The target is Ribonuclease 3, with this sequence: MLKKFITQYWEKLAKSMLDPPQDPKTSLQEWTQKNKLPLPEYELVKQTGPAHNPEFTISVCIEDYGKVSACASSKKIAEQKAAELMLEKIGKDASV

The starting minibinder has this sequence: SEKERKELLKEMGEAFKVVLKIARGAPSGSPVDELRIRELFKMMIEEFEKVATKEEVAEFDKILEKMKKKRIDIKERMENFINFIEEIANR

This is the structural model for those sequences.
């Protein structure tokens, strides 16, 4: 009985943390809040390419973690990629 | 008692094996999933620290630092942690 309760608790916890896929921008925002940092700041750095095939370069900046940039065919996708790159950077500096 | 402590470590190891199985179902290379898995691993370590002796925690800290230097994958770090828990539970 006690053994099943402990395992059920950890099983539920793991499923709840991993089951709903989460947008990388939302994940990054939640991470900054948990770590008591200001919200991530996104900036359009440049827009290049022809009007019918544009390339947007977006940066994201987090206090103490600096800035990373990503490019994509839309601002939304570029922001998502920038968030993913920042999450990778955070992971390299993780305590575990 | 020491017997009760070792029993709790064994139960903890079994529960953590279920967590690892769930984590392995997540896609590789997803920074969102890796962040979540690292949060789980941190929580698992914190729970272990409530049961472990100071010497056992220090032993694991050395193992963890080596895994970080070798850039071992987070799911493999969790597996090595579980193996360590089982080892000390059987001492």
């Amino acid at each position: 009985m006690l053994k099943k309760f402990i395992t059920q608790y950890w099983e539920k916890l793991a499923k709840s943390m991993l089951d709903p896929p989460q947008d990388p921008k939302t994940s990054l925002q939640e991470w900054t809040q948990k770590n008591k940092l200001p919200l991530p700041e996104y900036e359009l750095v440049k827009q290049t390419g022809p009007a019918h095939n544009p390339e947007f370069t977006i940066s994201v900046c987090i206090e103490d973690y600096g800035k990373v940039s990503a490019c994509a065919s839309s601002k939304k996708i570029a922001e998502q990629k920038a968030a993913e790159l920042m999450l990778e950077k955070i992971g390299k500096d993780a305590s575990v | 008692s020491e017997k009760e402590r070792k029993e709790l470590l064994k139960e903890m190891g079994e529960a953590f094996k279920v967590v690892l199985k769930i984590a392995r179902g997540a896609p590789s290379g997803s920074p969102v999933d890796e962040l979540r898995i690292r949060e789980l691993f941190k929580m698992m370590i914190e729970e272990f620290e409530k049961v472990a002796t100071k010497e056992e925690v220090a032993e694991f800290d050395k193992i963890l630092e080596k895994m970080k230097k070798k850039r071992i994958d987070i799911k493999e770090r969790m597996e090595n942690f579980i193996n360590f828990i089982e080892e000390i539970a059987n001492r």

Every structure and every effect on binding described here comes from computation rather than experiment.

Trial 1. Is the p.Arg36Glu variant predicted to be a poorer binder of the target than the starting design?

Result: No, it is predicted to be about equivalent. In the binder's second helix, Arg36 rests against target Leu18, hydrogen-bonds to Gln22 and forms a salt bridge with Glu30. Glutamate gives these up, touches target Met17 and puts a negative charge near Glu30. Such a reversal would usually be costly, and the contacts do not explain why it is tolerated. The starting design remains the running best.

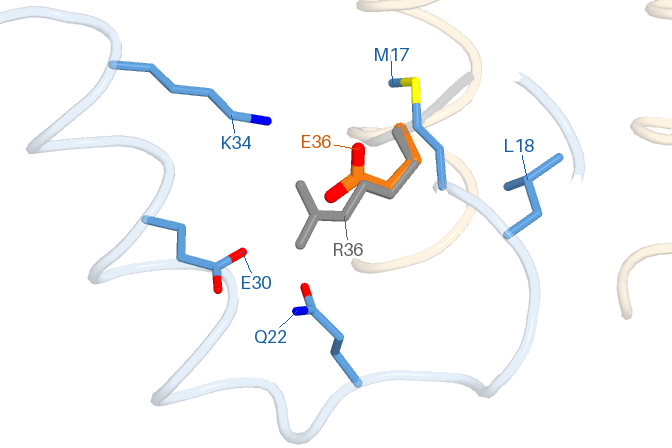
Close-up of p.Arg36Glu with target Met17, Leu18, Gln22, Glu30 and Lys34, showing the old side chain in gray, the new one in orange and target residues in blue. In every panel, a dashed line is a polar contact in that particular model; the text follows the consensus of the predictions, so the two can differ.

Trial 2. Is it true that p.Phe41Val would leave modelled binding unaffected?

Result: No, modelled binding drops. Binder Phe41, also in the second helix, lies against Val96 at the end of the target chain, and valine keeps that contact. The cost may lie within the binder, since valine is much smaller and its branching near the backbone suits a helix poorly. Phe41 stays.

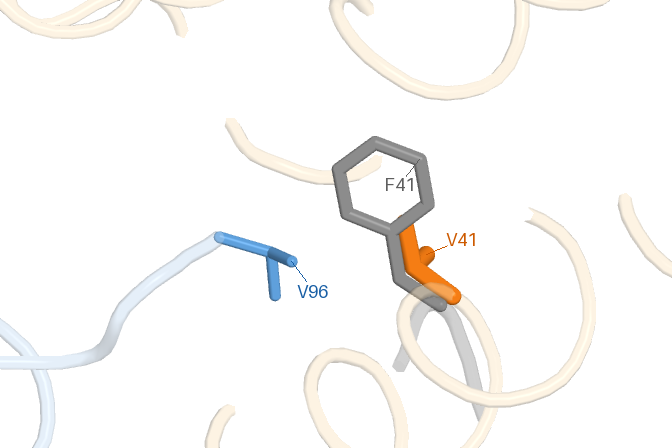
Close-up of p.Phe41Val with target Val96.

Trial 3. Where does the p.Glu87Lys variant stand relative to the running best in predicted binding?

Result: It is roughly level. Position 87 is in the binder's fourth helix, where neither glutamate nor lysine makes a lasting contact with the target. The charge reversal is probably too remote to matter, and it is not adopted.

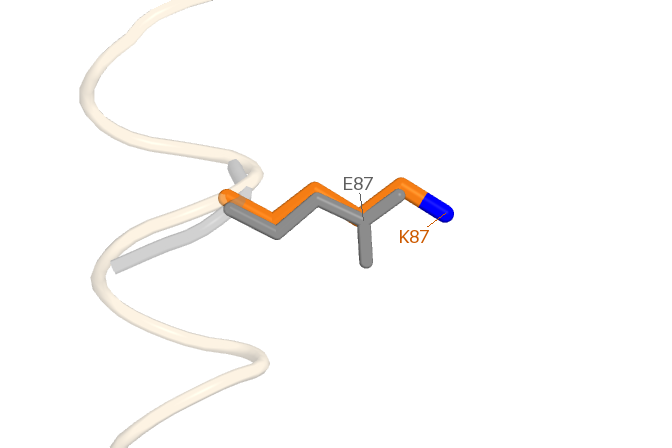
Close-up of p.Glu87Lys, with no target residue near enough to be drawn.

Trial 4. Is the p.Phe16Leu variant likely to gain or lose affinity for the target?

Result: It is predicted to lose affinity. Phe16, in the binder's first helix, packs against target Trp10, whereas leucine fails to hold that contact. Binder Ala15 also parts from target Ile6, and binder Leu40 from target Leu18. The aromatic ring seems to provide reach and surface that help seat both helices, and it is retained.

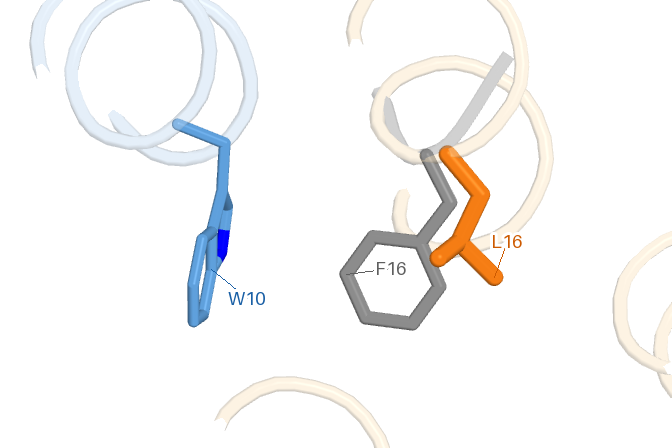
Close-up of p.Phe16Leu with target Trp10.

Trial 5. Is the p.Phe41Met variant predicted to be a poorer binder than the running best?

Result: No, it is predicted to be a better one. Methionine gives up the direct contact between Phe41 and target Val96, but Ile74 and Arg77 in the binder's fourth helix now pack against that valine.

Since Val41 kept the contact and fared worse, touching Val96 from this position is evidently not what decides the outcome. A long, flexible side chain that suits a helix may fill the space while letting its neighbours close around the target's tail. This variant becomes the running best.

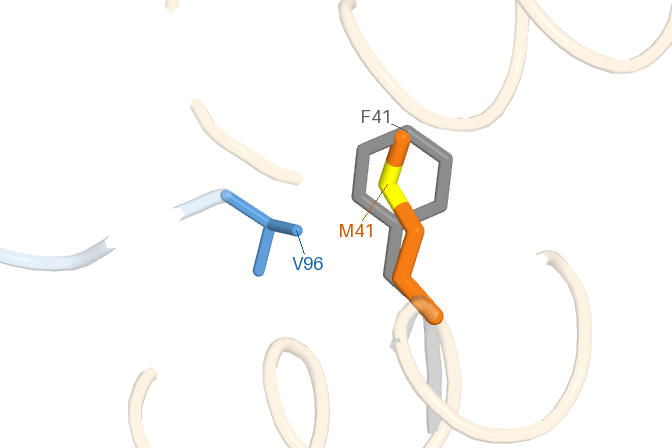
Close-up of p.Phe41Met with target Val96.

Trial 6. Would p.Ala26Tyr leave predicted binding unchanged?

Result: No, predicted binding falls. Ala26, in the loop between the binder's first and second helices, has no stable contact with the target. Tyrosine reaches target Leu18, packing against it and hydrogen-bonding to its backbone, and binder Met43 gains a contact with target Met17. However, binder Arg36 loses its hydrogen bond to target Gln22.

That bond also disappeared in trial 1 at no clear cost, so the contacts do not fully explain the decline. The bulky ring may strain the loop. Ala26 is kept.

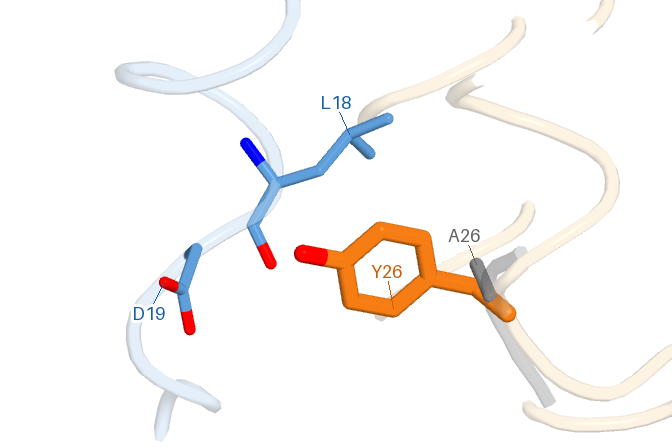
Close-up of p.Ala26Tyr with target Leu18 and Asp19.

Trial 7. Where do the predictions place the p.Ala23Val variant relative to the running best?

Result: They place it behind. Ala23, in the binder's first helix, only grazes target Leu18, and valine does the same. Yet binder Arg36, Ile37 and Leu40 all lose their packing against Leu18. New contacts, from binder Leu40 to target Trp10 and from binder Arg38 to the backbone of target Val96, evidently do not compensate. The extra bulk may nudge the second helix away from Leu18, and alanine stays.

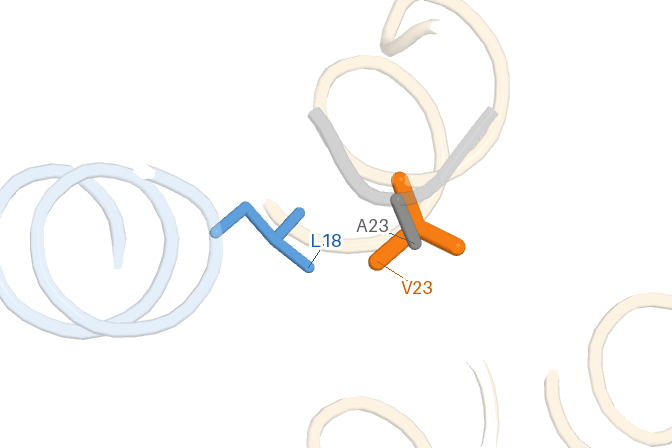
Close-up of p.Ala23Val with target Leu18.

Trial 8. Should the p.Arg38Lys variant be expected to gain or lose affinity?

Result: It is expected to lose affinity. From the binder's second helix, Arg38 lies along target Gly91, Ala94 and Val96. Lysine still touches Ala94 and Val96 and hydrogen-bonds to the Gly91 backbone. Around it, binder Lys68 shifts from target Ser95 to Val96, binder Lys42 loses Val96, and binder Arg36 loses target Leu18. The charge is unchanged, so arginine's broad, flat end may be what supports the tail. Arg38 is retained.

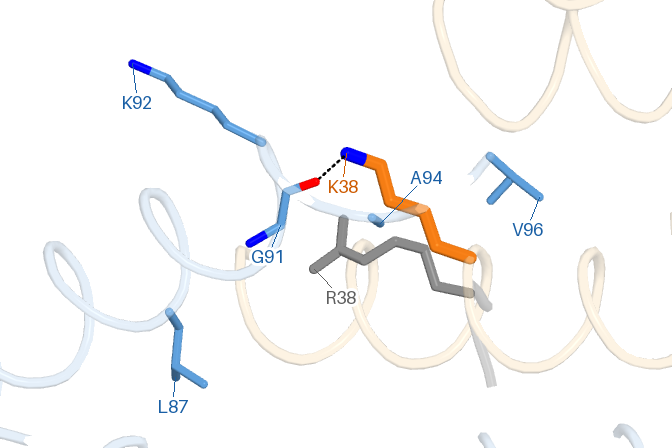
Close-up of p.Arg38Lys with target Leu87, Gly91, Lys92, Ala94 and Val96.

Trial 9. Is the p.Met44Tyr variant a poorer binder than the running best in the model?

Result: Yes, it is predicted to be far poorer. Met44, in the binder's second helix, packs against target Trp10 alongside binder Phe16 and Met43. With tyrosine, no reliable arrangement of the complex emerges, so its contacts cannot be described. A rigid ring with a polar tip plausibly does not fit where flexible methionine does. The substitution is discarded.

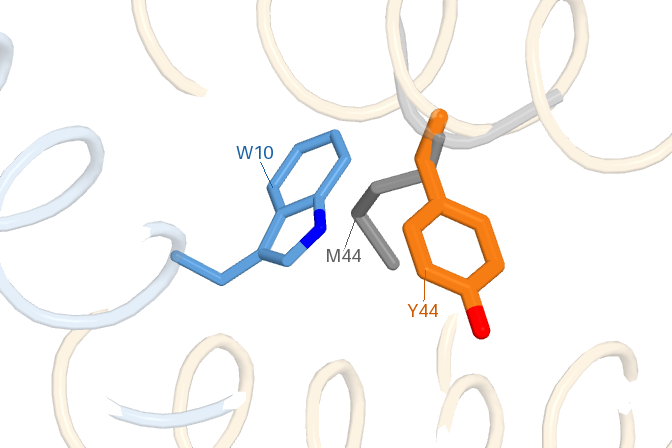
Close-up of p.Met44Tyr with target Trp10, with the variant overlaid on the pose of the running best.

Trial 10. Is it true that p.Phe16Leu, now made in the design carrying Met41, would leave computed binding unaffected?

Result: No, computed binding drops sharply. Binder Phe16 still rests on target Trp10 in the running best, but the leucine variant cannot be placed on the target with confidence. The direction agrees with trial 4, supporting the inference that Trp10 needs the larger aromatic partner, although the contacts cannot say why the penalty is greater here. Phe16 stays.

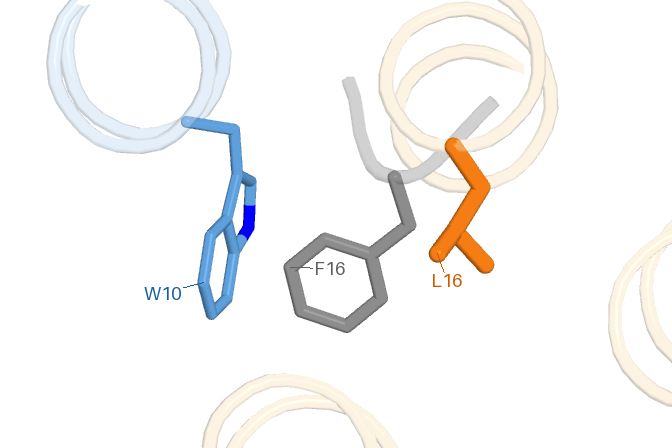
Close-up of p.Phe16Leu in the Met41 design, with target Trp10.

Trial 11. Where does the p.Ile74Ser variant stand against the running best in modelled binding?

Result: It stands far behind. Ile74, in the binder's fourth helix, has packed against target Val96 since trial 5. Serine loses this contact, and binder Lys42 and Leu64 lose theirs with Val96 too. Binder Arg38 gains a hydrogen bond to the target Gly91 backbone and binder Met43 gains contact with target Met17, without rescuing the design. A small polar residue probably undoes the hydrophobic pocket around Val96. Ile74 is kept.

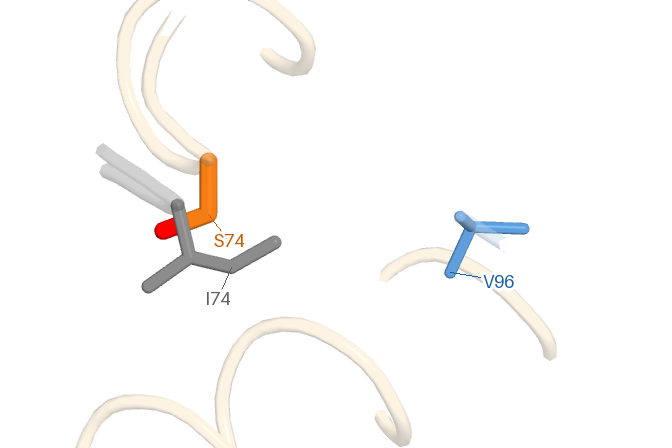
Close-up of p.Ile74Ser with target Val96.

Trial 12. Is the p.Leu35Glu variant likely to gain or lose affinity for the target?

Result: The prediction is a loss. Leu35, in the binder's second helix, packs against target Trp31, while glutamate merely brushes Trp31 and Leu87. These nonpolar side chains offer little to a charged group that would rather remain in water, which probably accounts for the decline. The substitution is not carried forward.

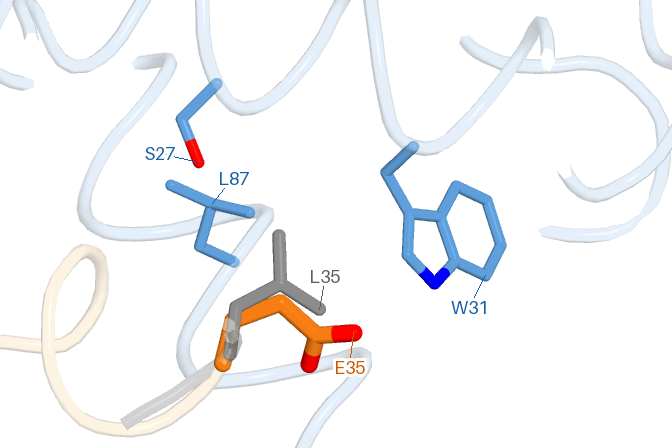
Close-up of p.Leu35Glu with target Ser27, Trp31 and Leu87.

Trial 13. Is the p.Leu40Phe variant predicted to bind more poorly than the running best?

Result: Yes, much more poorly in the model. Leu40, in the binder's second helix, nestles among target Leu13, Ala14, Met17 and Leu18. Phenylalanine touches Trp10 in place of Leu18 while keeping the rest, and binder Ile37 also loses Leu18. As in trials 4 and 7, lost packing on Leu18 accompanies a poorer prediction. The ring is probably too large for a site that leucine already fills, and Leu40 stays.

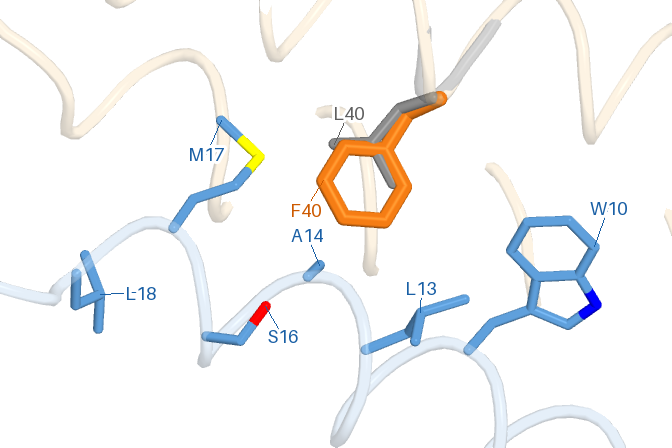
Close-up of p.Leu40Phe with target Trp10, Leu13, Ala14, Ser16, Met17 and Leu18.

Trial 14. Would p.Leu35Tyr leave predicted binding to the target unaffected?

Result: No, predicted binding rises. Where binder Leu35 packs only against target Trp31, tyrosine also covers Ser27, Glu30 and Leu87 and hydrogen-bonds to Glu30. Elsewhere, binder Met43 gains target Met17, while binder Val32 loses target Ser27 and binder Arg36 loses target Leu18.

Together with trial 12, this suggests a site with room for a broad nonpolar surface and an uncharged polar tip, but little use for a negative charge. The variant, with Tyr35 and Met41, becomes the running best.

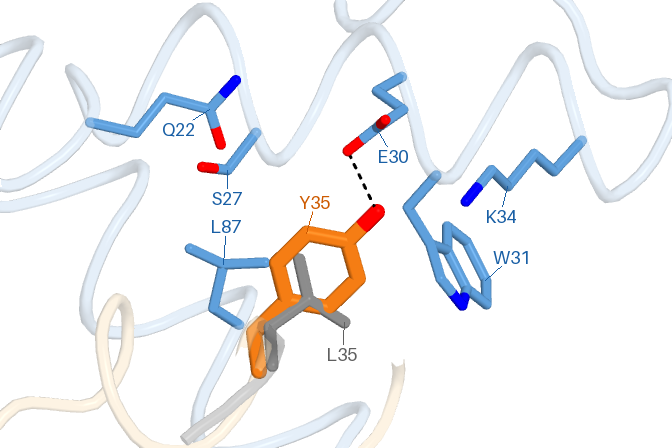
Close-up of p.Leu35Tyr with target Gln22, Ser27, Glu30, Trp31, Lys34 and Leu87.

Trial 15. Where does the p.Asp33His variant stand relative to the running best in computed binding?

Result: It comes out ahead. Asp33, near the start of the binder's second helix, makes only a glancing contact with target Leu18. Histidine instead packs against Gln22 in a target loop, and neighbouring binder Val32 gains a contact with target Leu87. The ring's added surface may help, as may the removal of a negative charge beside Leu18. His33 joins Tyr35 and Met41 in the running best.

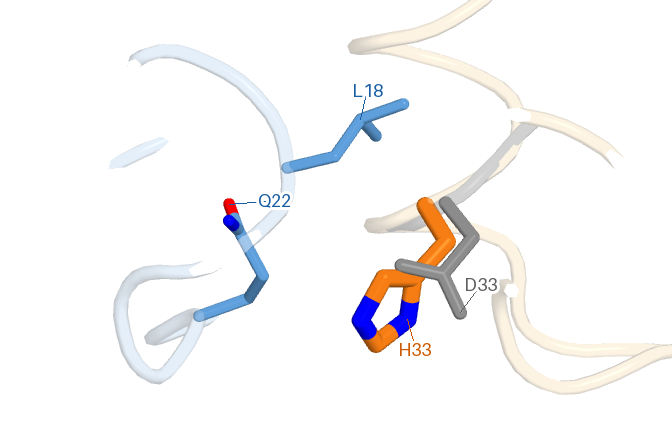
Close-up of p.Asp33His with target Leu18 and Gln22.

Trial 16. Is the p.Val32Tyr variant expected to gain or lose affinity?

Result: It is expected to lose a great deal. Val32, early in the binder's second helix, fits against target Gln22, Pro24 and Leu87. Tyrosine stays by Gln22, hydrogen-bonding to its backbone, but trades Pro24 and Leu87 for Pro21 and Ser27. Binder His33 also loses its contact with Gln22. The ring seems too big for the recess that valine occupies, and a new hydrogen bond does not make up for the poorer fit. Val32 is retained.

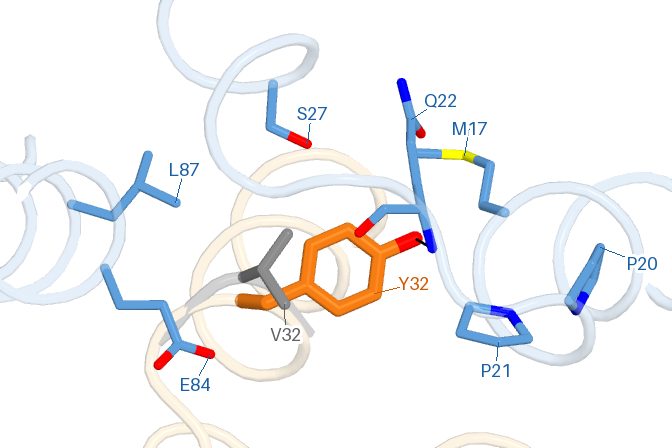
Close-up of p.Val32Tyr with target Met17, Pro20, Pro21, Gln22, Ser27, Glu84 and Leu87.

Trial 17. Is the p.Lys68Glu variant predicted to be a poorer binder than the running best?

Result: No, the two are predicted to be about equivalent. Lys68, in the binder's third helix, touches target Ser95, and so does glutamate. Binder Arg77 gains a hydrogen bond to the Ser95 backbone, while binder Leu64 loses target Val96. These shifts may offset each other, and the charge at position 68 seems to matter little. Lys68 stays.

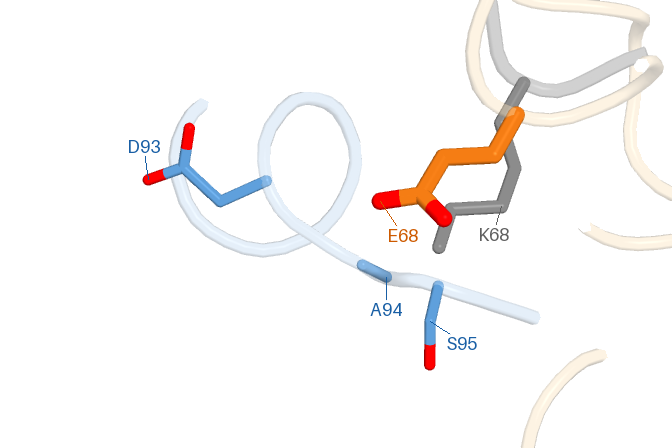
Close-up of p.Lys68Glu with target Asp93, Ala94 and Ser95.

The best design overall is the one from trial 15, carrying p.Asp33His, p.Leu35Tyr and p.Phe41Met. Its interface is modelled with confidence, and it is predicted to bind far better than the starting design.

Its sequence is: SEKERKELLKEMGEAFKVVLKIARGAPSGSPVHEYRIRELMKMMIEEFEKVATKEEVAEFDKILEKMKKKRIDIKERMENFINFIEEIANR

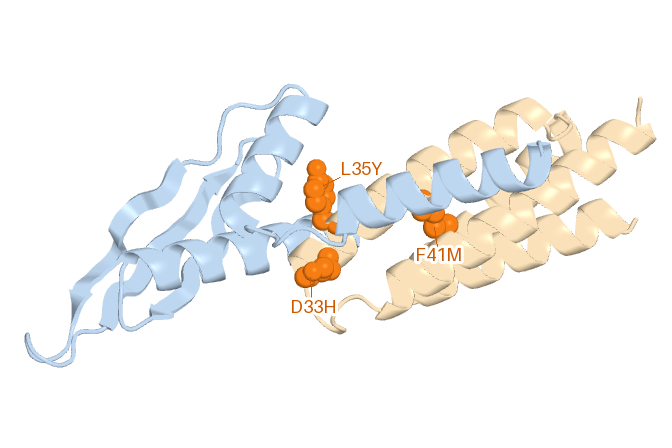
The whole final complex, with the target in pale blue, the binder in pale orange and the substituted side chains His33, Tyr35 and Met41 as orange spheres.

Against this target, the predictions favor closely fitted hydrophobic side chains along the helix bearing Trp10, Ala14, Met17 and Leu18. On the binder, that means aromatic Phe16 and flexible Met44 against target Trp10, Leu40 against Leu13 through Leu18, and a small Ala23 beside Leu18. Binder Ala15, Val18, Val19, Ile22, Ile37 and Met43 extend this surface, though they were not varied.

Around target Gln22, Glu30, Trp31 and Leu87, the predictions favor a compact valine at binder position 32, histidine at 33, and a tyrosine at 35 that can both pack and hydrogen-bond. At the target's tail, they favor enclosing Val96 with hydrophobic Ile74 and the long side chain of Arg38, with methionine nearby at 41.

The predictions disfavor bulkier replacements at binder positions 23, 26, 32, 40 and 44, even where these add a hydrogen bond. They also disfavor leucine at 16, glutamate at 35, lysine at 38, valine at 41 and serine at 74. Charge reversals at 36, 68 and 87 make little difference, which suggests that at the positions tried, predicted binding depends more on shape and hydrophobic fit than on pairing charges.